# Editing a nanobody against an FHA domain-containing protein

Our target is an FHA domain-containing protein from an Acidobacteriota bacterium: MIPSSRLALPNDKTITISVISGRSKGLAHRITNPKNSIGNIGSGANIEIDDPRVSSLHCAVGVTEDTVRLCDLDSTNGTYVNDERVQATNLEHLSEFCVGSTVLLVTILPKRPTDIR

Our starting nanobody, numbered straight along its chain: QVQLQESGGGLVQAGGSLRLSCAASGSDIDLSAMGWYRQAPGKEREFVAGIALFNRTKYADSVKGRFTISRDNAKNTVYLQMNSLKPEDTAVYYCAVATNYGRGFYFTSEEEYDYWGQGTQVTVSS

Here is the predicted structure of the unmutated complex.
């Protein structure tokens, strides 16, 4: 059975990816798509990072009903969580990950009742 | 349940072209990895082409430059455009989908595909 691992936006949560360190600090991207690519400026990725060490299709964040998952997409310089290079890992509320010299933060918060449709 | 239906196979002369279609139901192909495999009589099934999330594509060396995989999300259908066909391309062609998110970002091995079509015959005469 695989329905719990299928890409889908959770109805009861707001997920945001923000840049907390590096040239793009202050960038925030509210997740509105179950799949979200991350790449350098000009790449056409869903989230563009101003960092020359970030690949054009560097990594992606995928969302299911109950998980937020980070996947490296064969980047040149790697994707890091807790200073370790990862191929893929689940992210929790307040997880941080690094691409190039840029640090990103994931927030996963319940929606208020008026936001649930 | 996911169902896959291939179509577009047939008999064609060497040097000709065919376009295979794989219509999916029960799964959103934009959120899945899909692949084409083929099996000739007496041979093991082999990878032909794959399309992963964000339209990343991969091809077997034997078909690079001649075959193109693509998808039409509105029709929930994956295509294999086969040009410059050779008798060696004669086989039953199968489409397959991997619906697990962690596998959809990578070009996965044959075992990781969850659902398979029943196949369509392609015959290339000399």

Every structure and binding effect here is inferred by computation rather than observed.

## G26L/Y101R/Y106F

We begin with G26L/Y101R/Y106F against the current lead, our starting design: predicted binding is far worse. In the lead, binder Gly26 grazes target Arg6, Tyr101 lies against target Leu7 and Arg69, and Tyr106 hydrogen-bonds to target Asp72 and Gln87. The mutant has no reliable pose. Putting arginine beside Arg69 and removing a hydroxyl could both hurt.

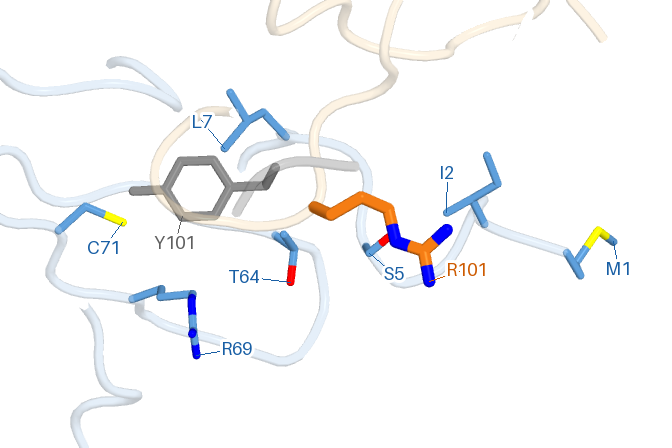
Y101R overlaid on the lead's pose near target Leu7 and Arg69, with the old side chain gray, the new one orange and target residues blue. In every panel, a dashed line is a polar contact in that particular model; the text counts only contacts that most of the models share.

## L31D/Y106G/F107R

L31D/Y106G/F107R is predicted to underperform the current lead by a wide margin. Binder Leu31 rests on target Leu7, Pro34 and Lys35, a partly greasy patch that may not welcome a charge. Glycine removes the whole Tyr106 side chain, while Phe107 has no stable contact to lose. No convincing complex emerges.

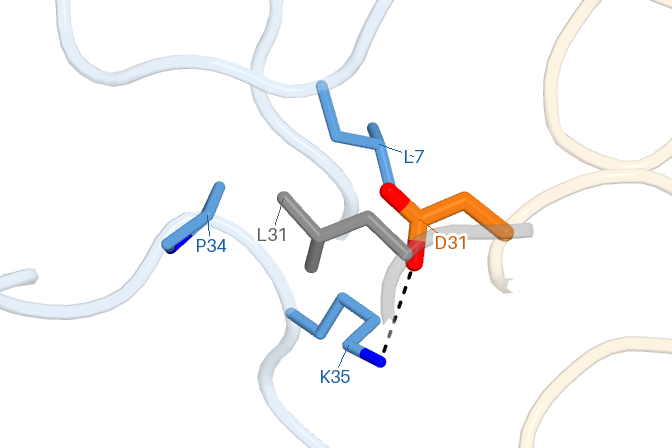
L31D beside target Leu7, Pro34 and Lys35.

## F54Y/T99L/N100F

With F54Y/T99L/N100F, the modelled interaction is severely undermined, and placement becomes uncertain. Binder Phe54, in CDR2, nestles among target residues including Leu57, Ala60 and Leu73, where a hydroxyl may fit poorly. Thr99 and Asn100 only brush target Ser5, so their bulkier replacements are hard to judge.

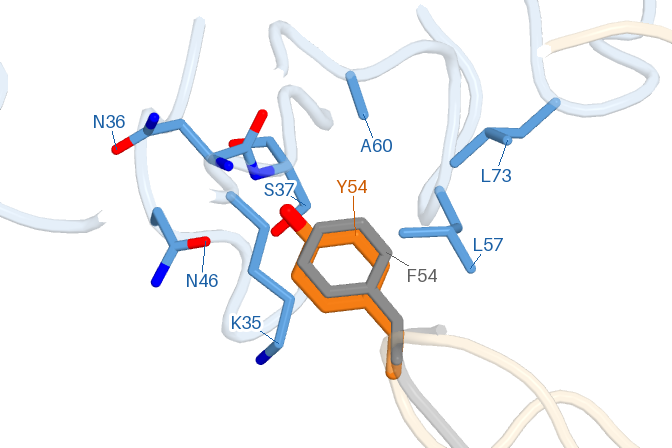
F54Y overlaid on the lead's pose near target Leu57, Ala60 and Leu73.

## L31N/F105Y

Relative to the current lead, L31N/F105Y seems to disfavor complex formation in the prediction. Both edits add polarity: one beside target Leu7 and Lys35, the other where binder Phe105 covers target Ala60, Gly62, Cys71 and Leu73. Without a dependable pose, we cannot tell which matters.

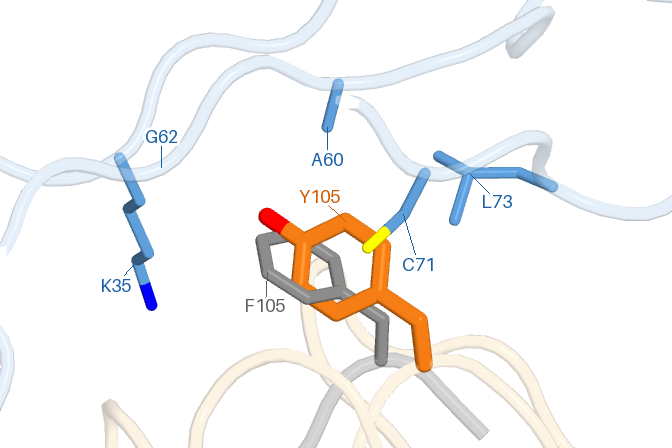
F105Y beside target Ala60, Gly62, Cys71 and Leu73.

## S27T/L53D/Y106H

For S27T/L53D/Y106H, predicted binding deteriorates sharply. Binder Ser27 hardly reaches target Arg6, and Leu53 leans on target Lys35. You might expect aspartate to pair with that lysine, but no settled pose appears. Histidine at 106 may also be too short to reproduce tyrosine's hydrogen bonds.

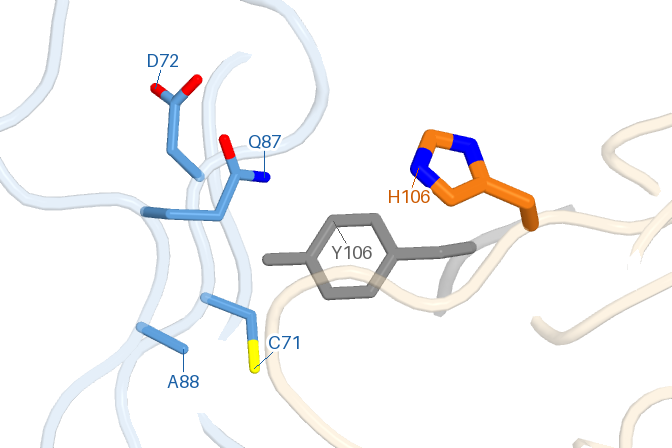
Y106H overlaid on the lead's pose near target Cys71, Asp72 and Gln87.

## L31F/L53A/Y101K

L31F/L53A/Y101K versus the current lead comes out far worse in the computation, with no trustworthy pose. We enlarge one binder leucine touching target Lys35 and trim the other. We also trade the Tyr101 ring for a positive charge near target Arg69, which plausibly repels it.

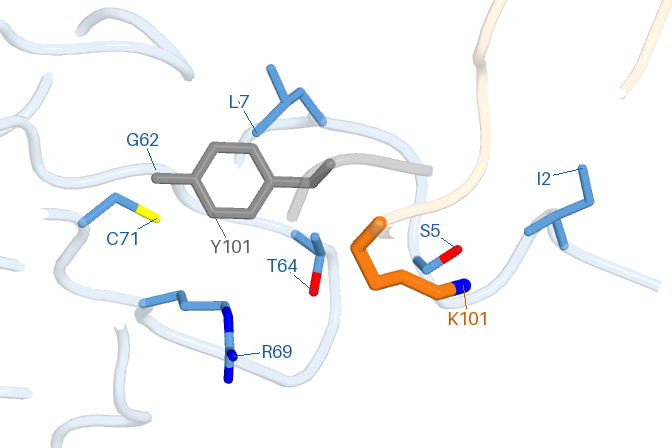
Y101K overlaid on the lead's pose near target Leu7 and Arg69.

## Y101F/F107R

Y101F/F107R is predicted to fall short of the current lead. Position 101, by target Leu7 and Arg69, loses only a hydroxyl, and binder Phe107 makes no lasting target contact. Yet the mutant cannot be placed reliably, and the old contacts don't explain why.

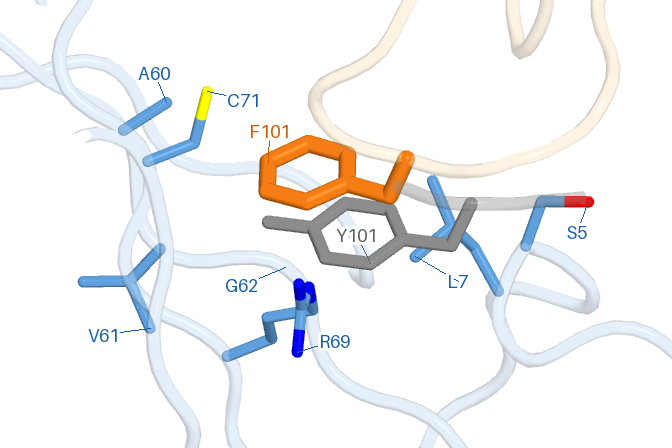
Y101F beside target Leu7, Gly62 and Arg69.

## L31D/T99V/F105H

Due to L31D/T99V/F105H, the computed interaction weakens greatly, leaving no clear pose. Binder Thr99 only skims target Ser5 and Arg6. The likelier costs are a charge beside target Leu7 and a more polar ring against target Ala60 and Leu73.

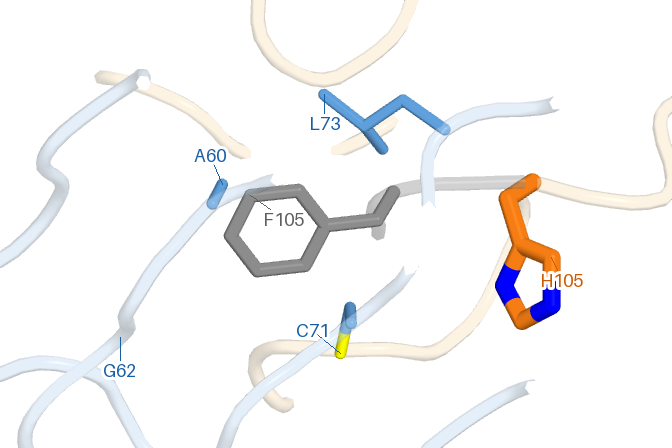
F105H overlaid on the lead's pose near target Ala60, Cys71 and Leu73.

## L53Q/Y106F

Compared with the current lead, L53Q/Y106F strongly disfavors the modelled complex, which has no secure pose. Glutamine replaces the binder leucine resting on target Lys35, and phenylalanine cannot make side-chain hydrogen bonds to target Asp72 or Gln87. We may well be missing that hydroxyl, though neither edit is tested alone.

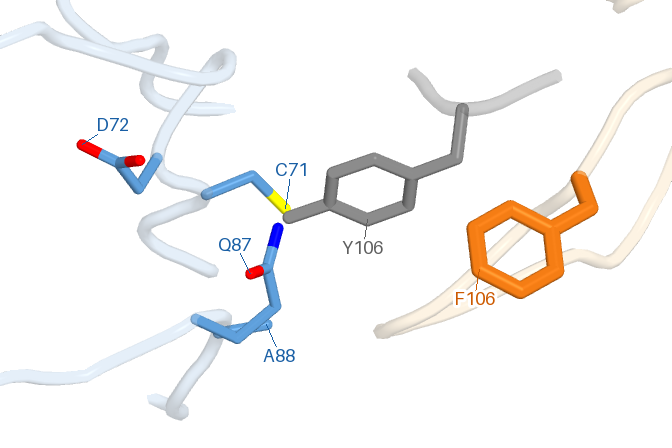
Y106F overlaid on the lead's pose near target Asp72 and Gln87.

## N100E/Y101F/F105Y

For N100E/Y101F/F105Y, predicted binding improves greatly, and all three edits go forward in the current lead. The binder shifts on the target. Where Asn100 merely brushed target Ser5, Glu100 forms a salt bridge with target Arg69. Phe101 keeps target Leu7 and Arg69, spreads onto Lys35, Ala60, Val61, Gly62 and Cys71, and makes a backbone hydrogen bond to Arg69. Tyr105 retains only target Leu73, and binder Asp28 gains a hydrogen bond to the target's Leu7 backbone.

Notice that Phe101 takes over much of the surface Phe105 used to cover. Y101F and F105Y each appeared in a losing mutant, so they may need each other, or the new salt bridge.

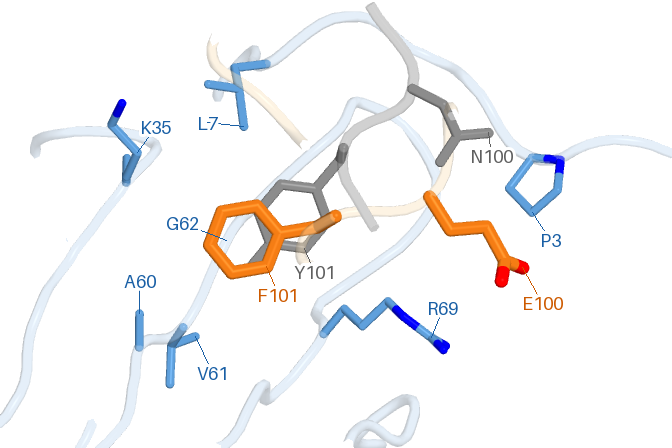
Y101F and N100E beside target Leu7, Ala60, Gly62 and Arg69.

## T99V/F107R

Against the current lead, T99V/F107R is predicted to be far worse. Binder Thr99 sits against target Ser5, whereas valine, similar in shape but lacking the hydroxyl, scarcely reaches it. Arg107 adds a hydrogen bond to target Gln87, but binder Asp28 and Tyr106 lose theirs to the backbones of target Leu7 and Asp74. A new contact can come with losses elsewhere.

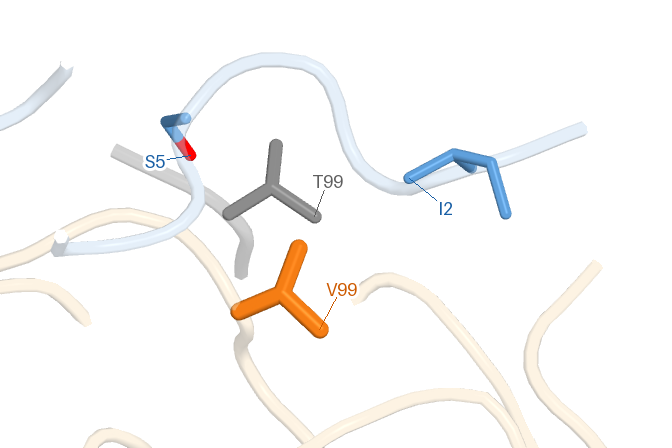
T99V beside target Ile2 and Ser5.

## F101H/Y105W

F101H/Y105W trails the current lead badly in the prediction, and its position is unresolved. Histidine brings polarity to the largely nonpolar patch under binder Phe101, around target Leu7, Ala60 and Val61. Tryptophan adds bulk where Tyr105 meets target Leu73. Either could disrupt the fit.

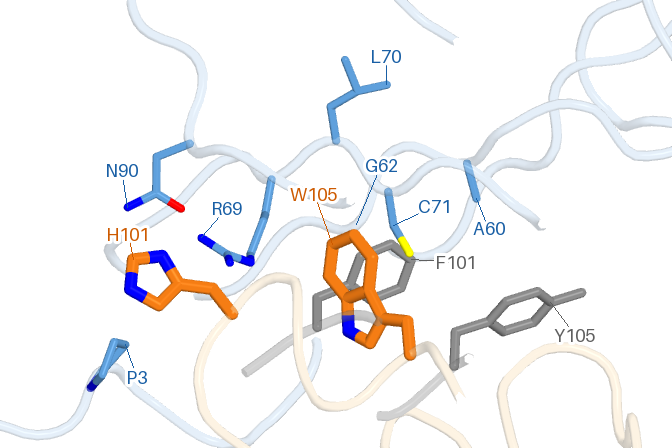
F101H and Y105W overlaid on the lead's pose near target Ala60, Arg69 and Cys71.

## T99A/G102V/Y105D

With T99A/G102V/Y105D, the modelled interaction suffers heavily, and no credible pose remains. Alanine shortens the side chain touching target Ser5, and valine may constrain the loop where binder Gly102 grazes target Cys71. Aspartate replaces the ring on target Leu73 with a negative charge, possibly unwelcome near target Asp72 and Asp74.

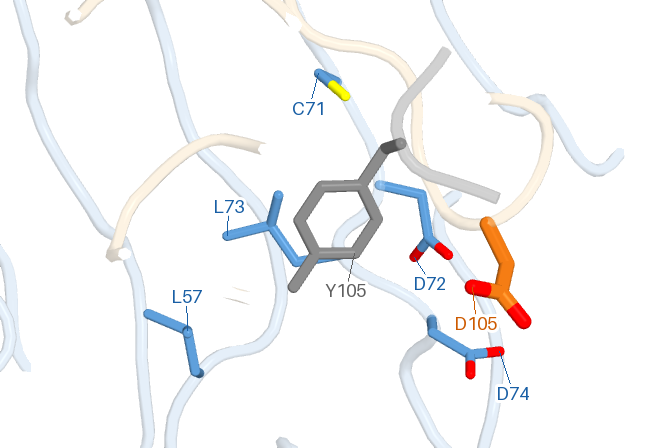
Y105D overlaid on the lead's pose near target Asp72, Leu73 and Asp74.

## F101M/Y105F/Y106F

Relative to the current lead, F101M/Y105F/Y106F is expected to make complex formation much less favorable. The pose moves. Met101 holds only target Leu7, Gly62 and Arg69, while Phe105 leaves target Leu73 for Ala60 and Cys71. Binder Tyr106 hydrogen-bonds to target Asp72 and the Asp74 backbone, but Phe106 keeps no stable contact. Greasy side chains alone seem insufficient here.

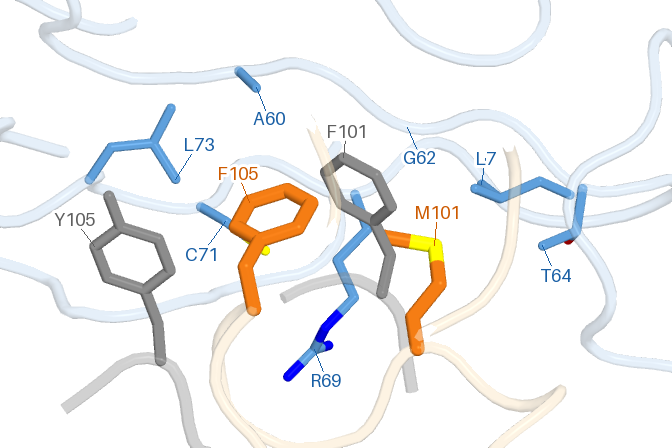
F101M and Y105F beside target Leu7, Ala60, Arg69 and Cys71.

## G26Y/L31N

For G26Y/L31N, predicted binding improves, and both edits join the current lead. Binder Leu31 lay along target Ser5, Arg6 and Leu7. Asn31 keeps Leu7 and hydrogen-bonds to target Lys35, its amide suiting the charged amine. Tyr26 gives up glycine's backbone hydrogen bond to target Ser5 and finds no steady partner, but binder Thr99 now bonds to that serine, and Tyr106 adds a bond to the target's Asp72 backbone.

Remember that L31N lost alongside F105Y in the starting design. Its value may depend on the shifted pose, or on Tyr26.

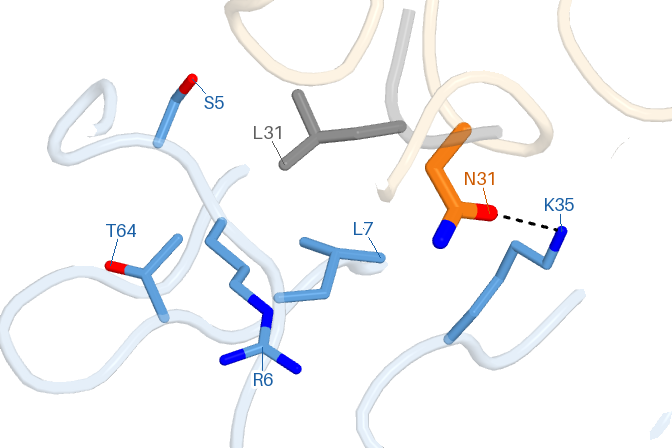
L31N beside target Ser5, Leu7 and Lys35.

## Y26G/F101Y/Y105H

Y26G/F101Y/Y105H versus the current lead is computed to be far worse. The restored Gly26 just brushes target Ile2. Tyr101 loses phenylalanine's contacts with target Lys35 and Ala60, perhaps because the hydroxyl displaces the ring, and His105 lets go of target Leu73. Binder Thr99 also loses its hydrogen bond to target Ser5.

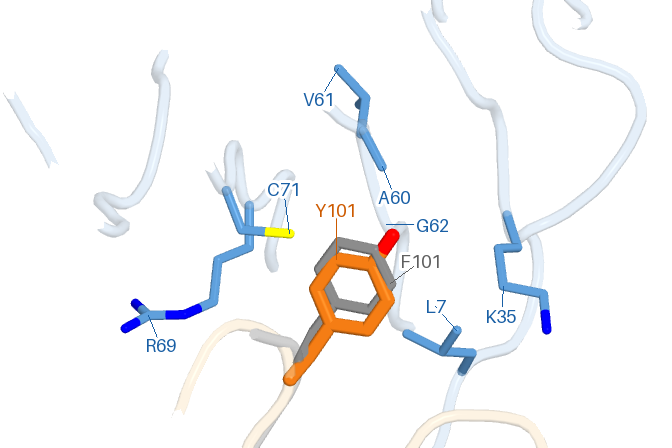
F101Y beside target Lys35, Ala60, Val61 and Arg69.

## G102L/Y105S

G102L/Y105S is predicted to underperform the current lead considerably. Leu102, like glycine, only grazes target Cys71, so its bulk buys little. Ser105 trades the ring's contact with target Leu73 for a hydrogen bond to target Gln87, apparently a poor exchange. Binder Phe54 also slips off target Leu57.

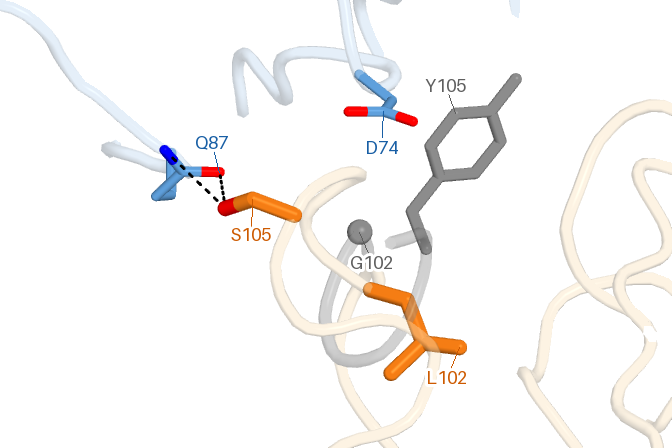
Y105S and G102L, with the old binder overlaid on the new pose, near target Asp74 and Gln87.

## What this target wants

Our best design carries G26Y/L31N/N100E/Y101F/F105Y. It is predicted to bind far better than the start, with a confidently modelled interface: QVQLQESGGGLVQAGGSLRLSCAASYSDIDNSAMGWYRQAPGKEREFVAGIALFNRTKYADSVKGRFTISRDNAKNTVYLQMNSLKPEDTAVYYCAVATEFGRGYYFTSEEEYDYWGQGTQVTVSS

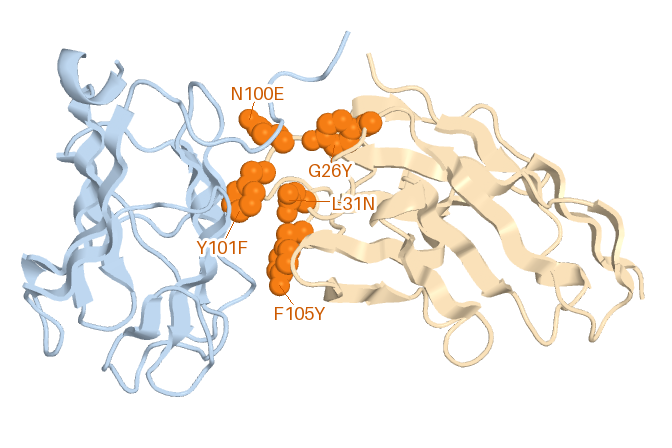
The whole final complex, with the target pale blue, the binder pale orange and side chains that differ from the start as orange spheres.

The predictions favor two phenylalanines at the core. Binder Phe101 covers the target strands around Ala60, Gly62 and Cys71, and Phe54 lies against target Ser37, Leu57, Ala60 and Leu73. Tyr105 adds a ring on target Leu73.

Around them, the predictions favor complementary charges: binder Glu100 with target Arg69, Asp30 with target Lys35, and Arg56 with target Asp74. Hydrogen bonds complete the rim, from binder Asn31 to target Lys35, Asp28 to the target's Leu7 backbone, Thr99 to target Ser5, and Tyr106 to target Asp72 and Asp74.

As for what to avoid, the predictions disfavor mutants with positive or polar replacements for the ring at 101, small or charged residues at 105, bulk at 102, or the loss of Thr99 or Tyr106. Every mutant combines several edits, so these preferences are inferences, and the same edit can fare differently in different company.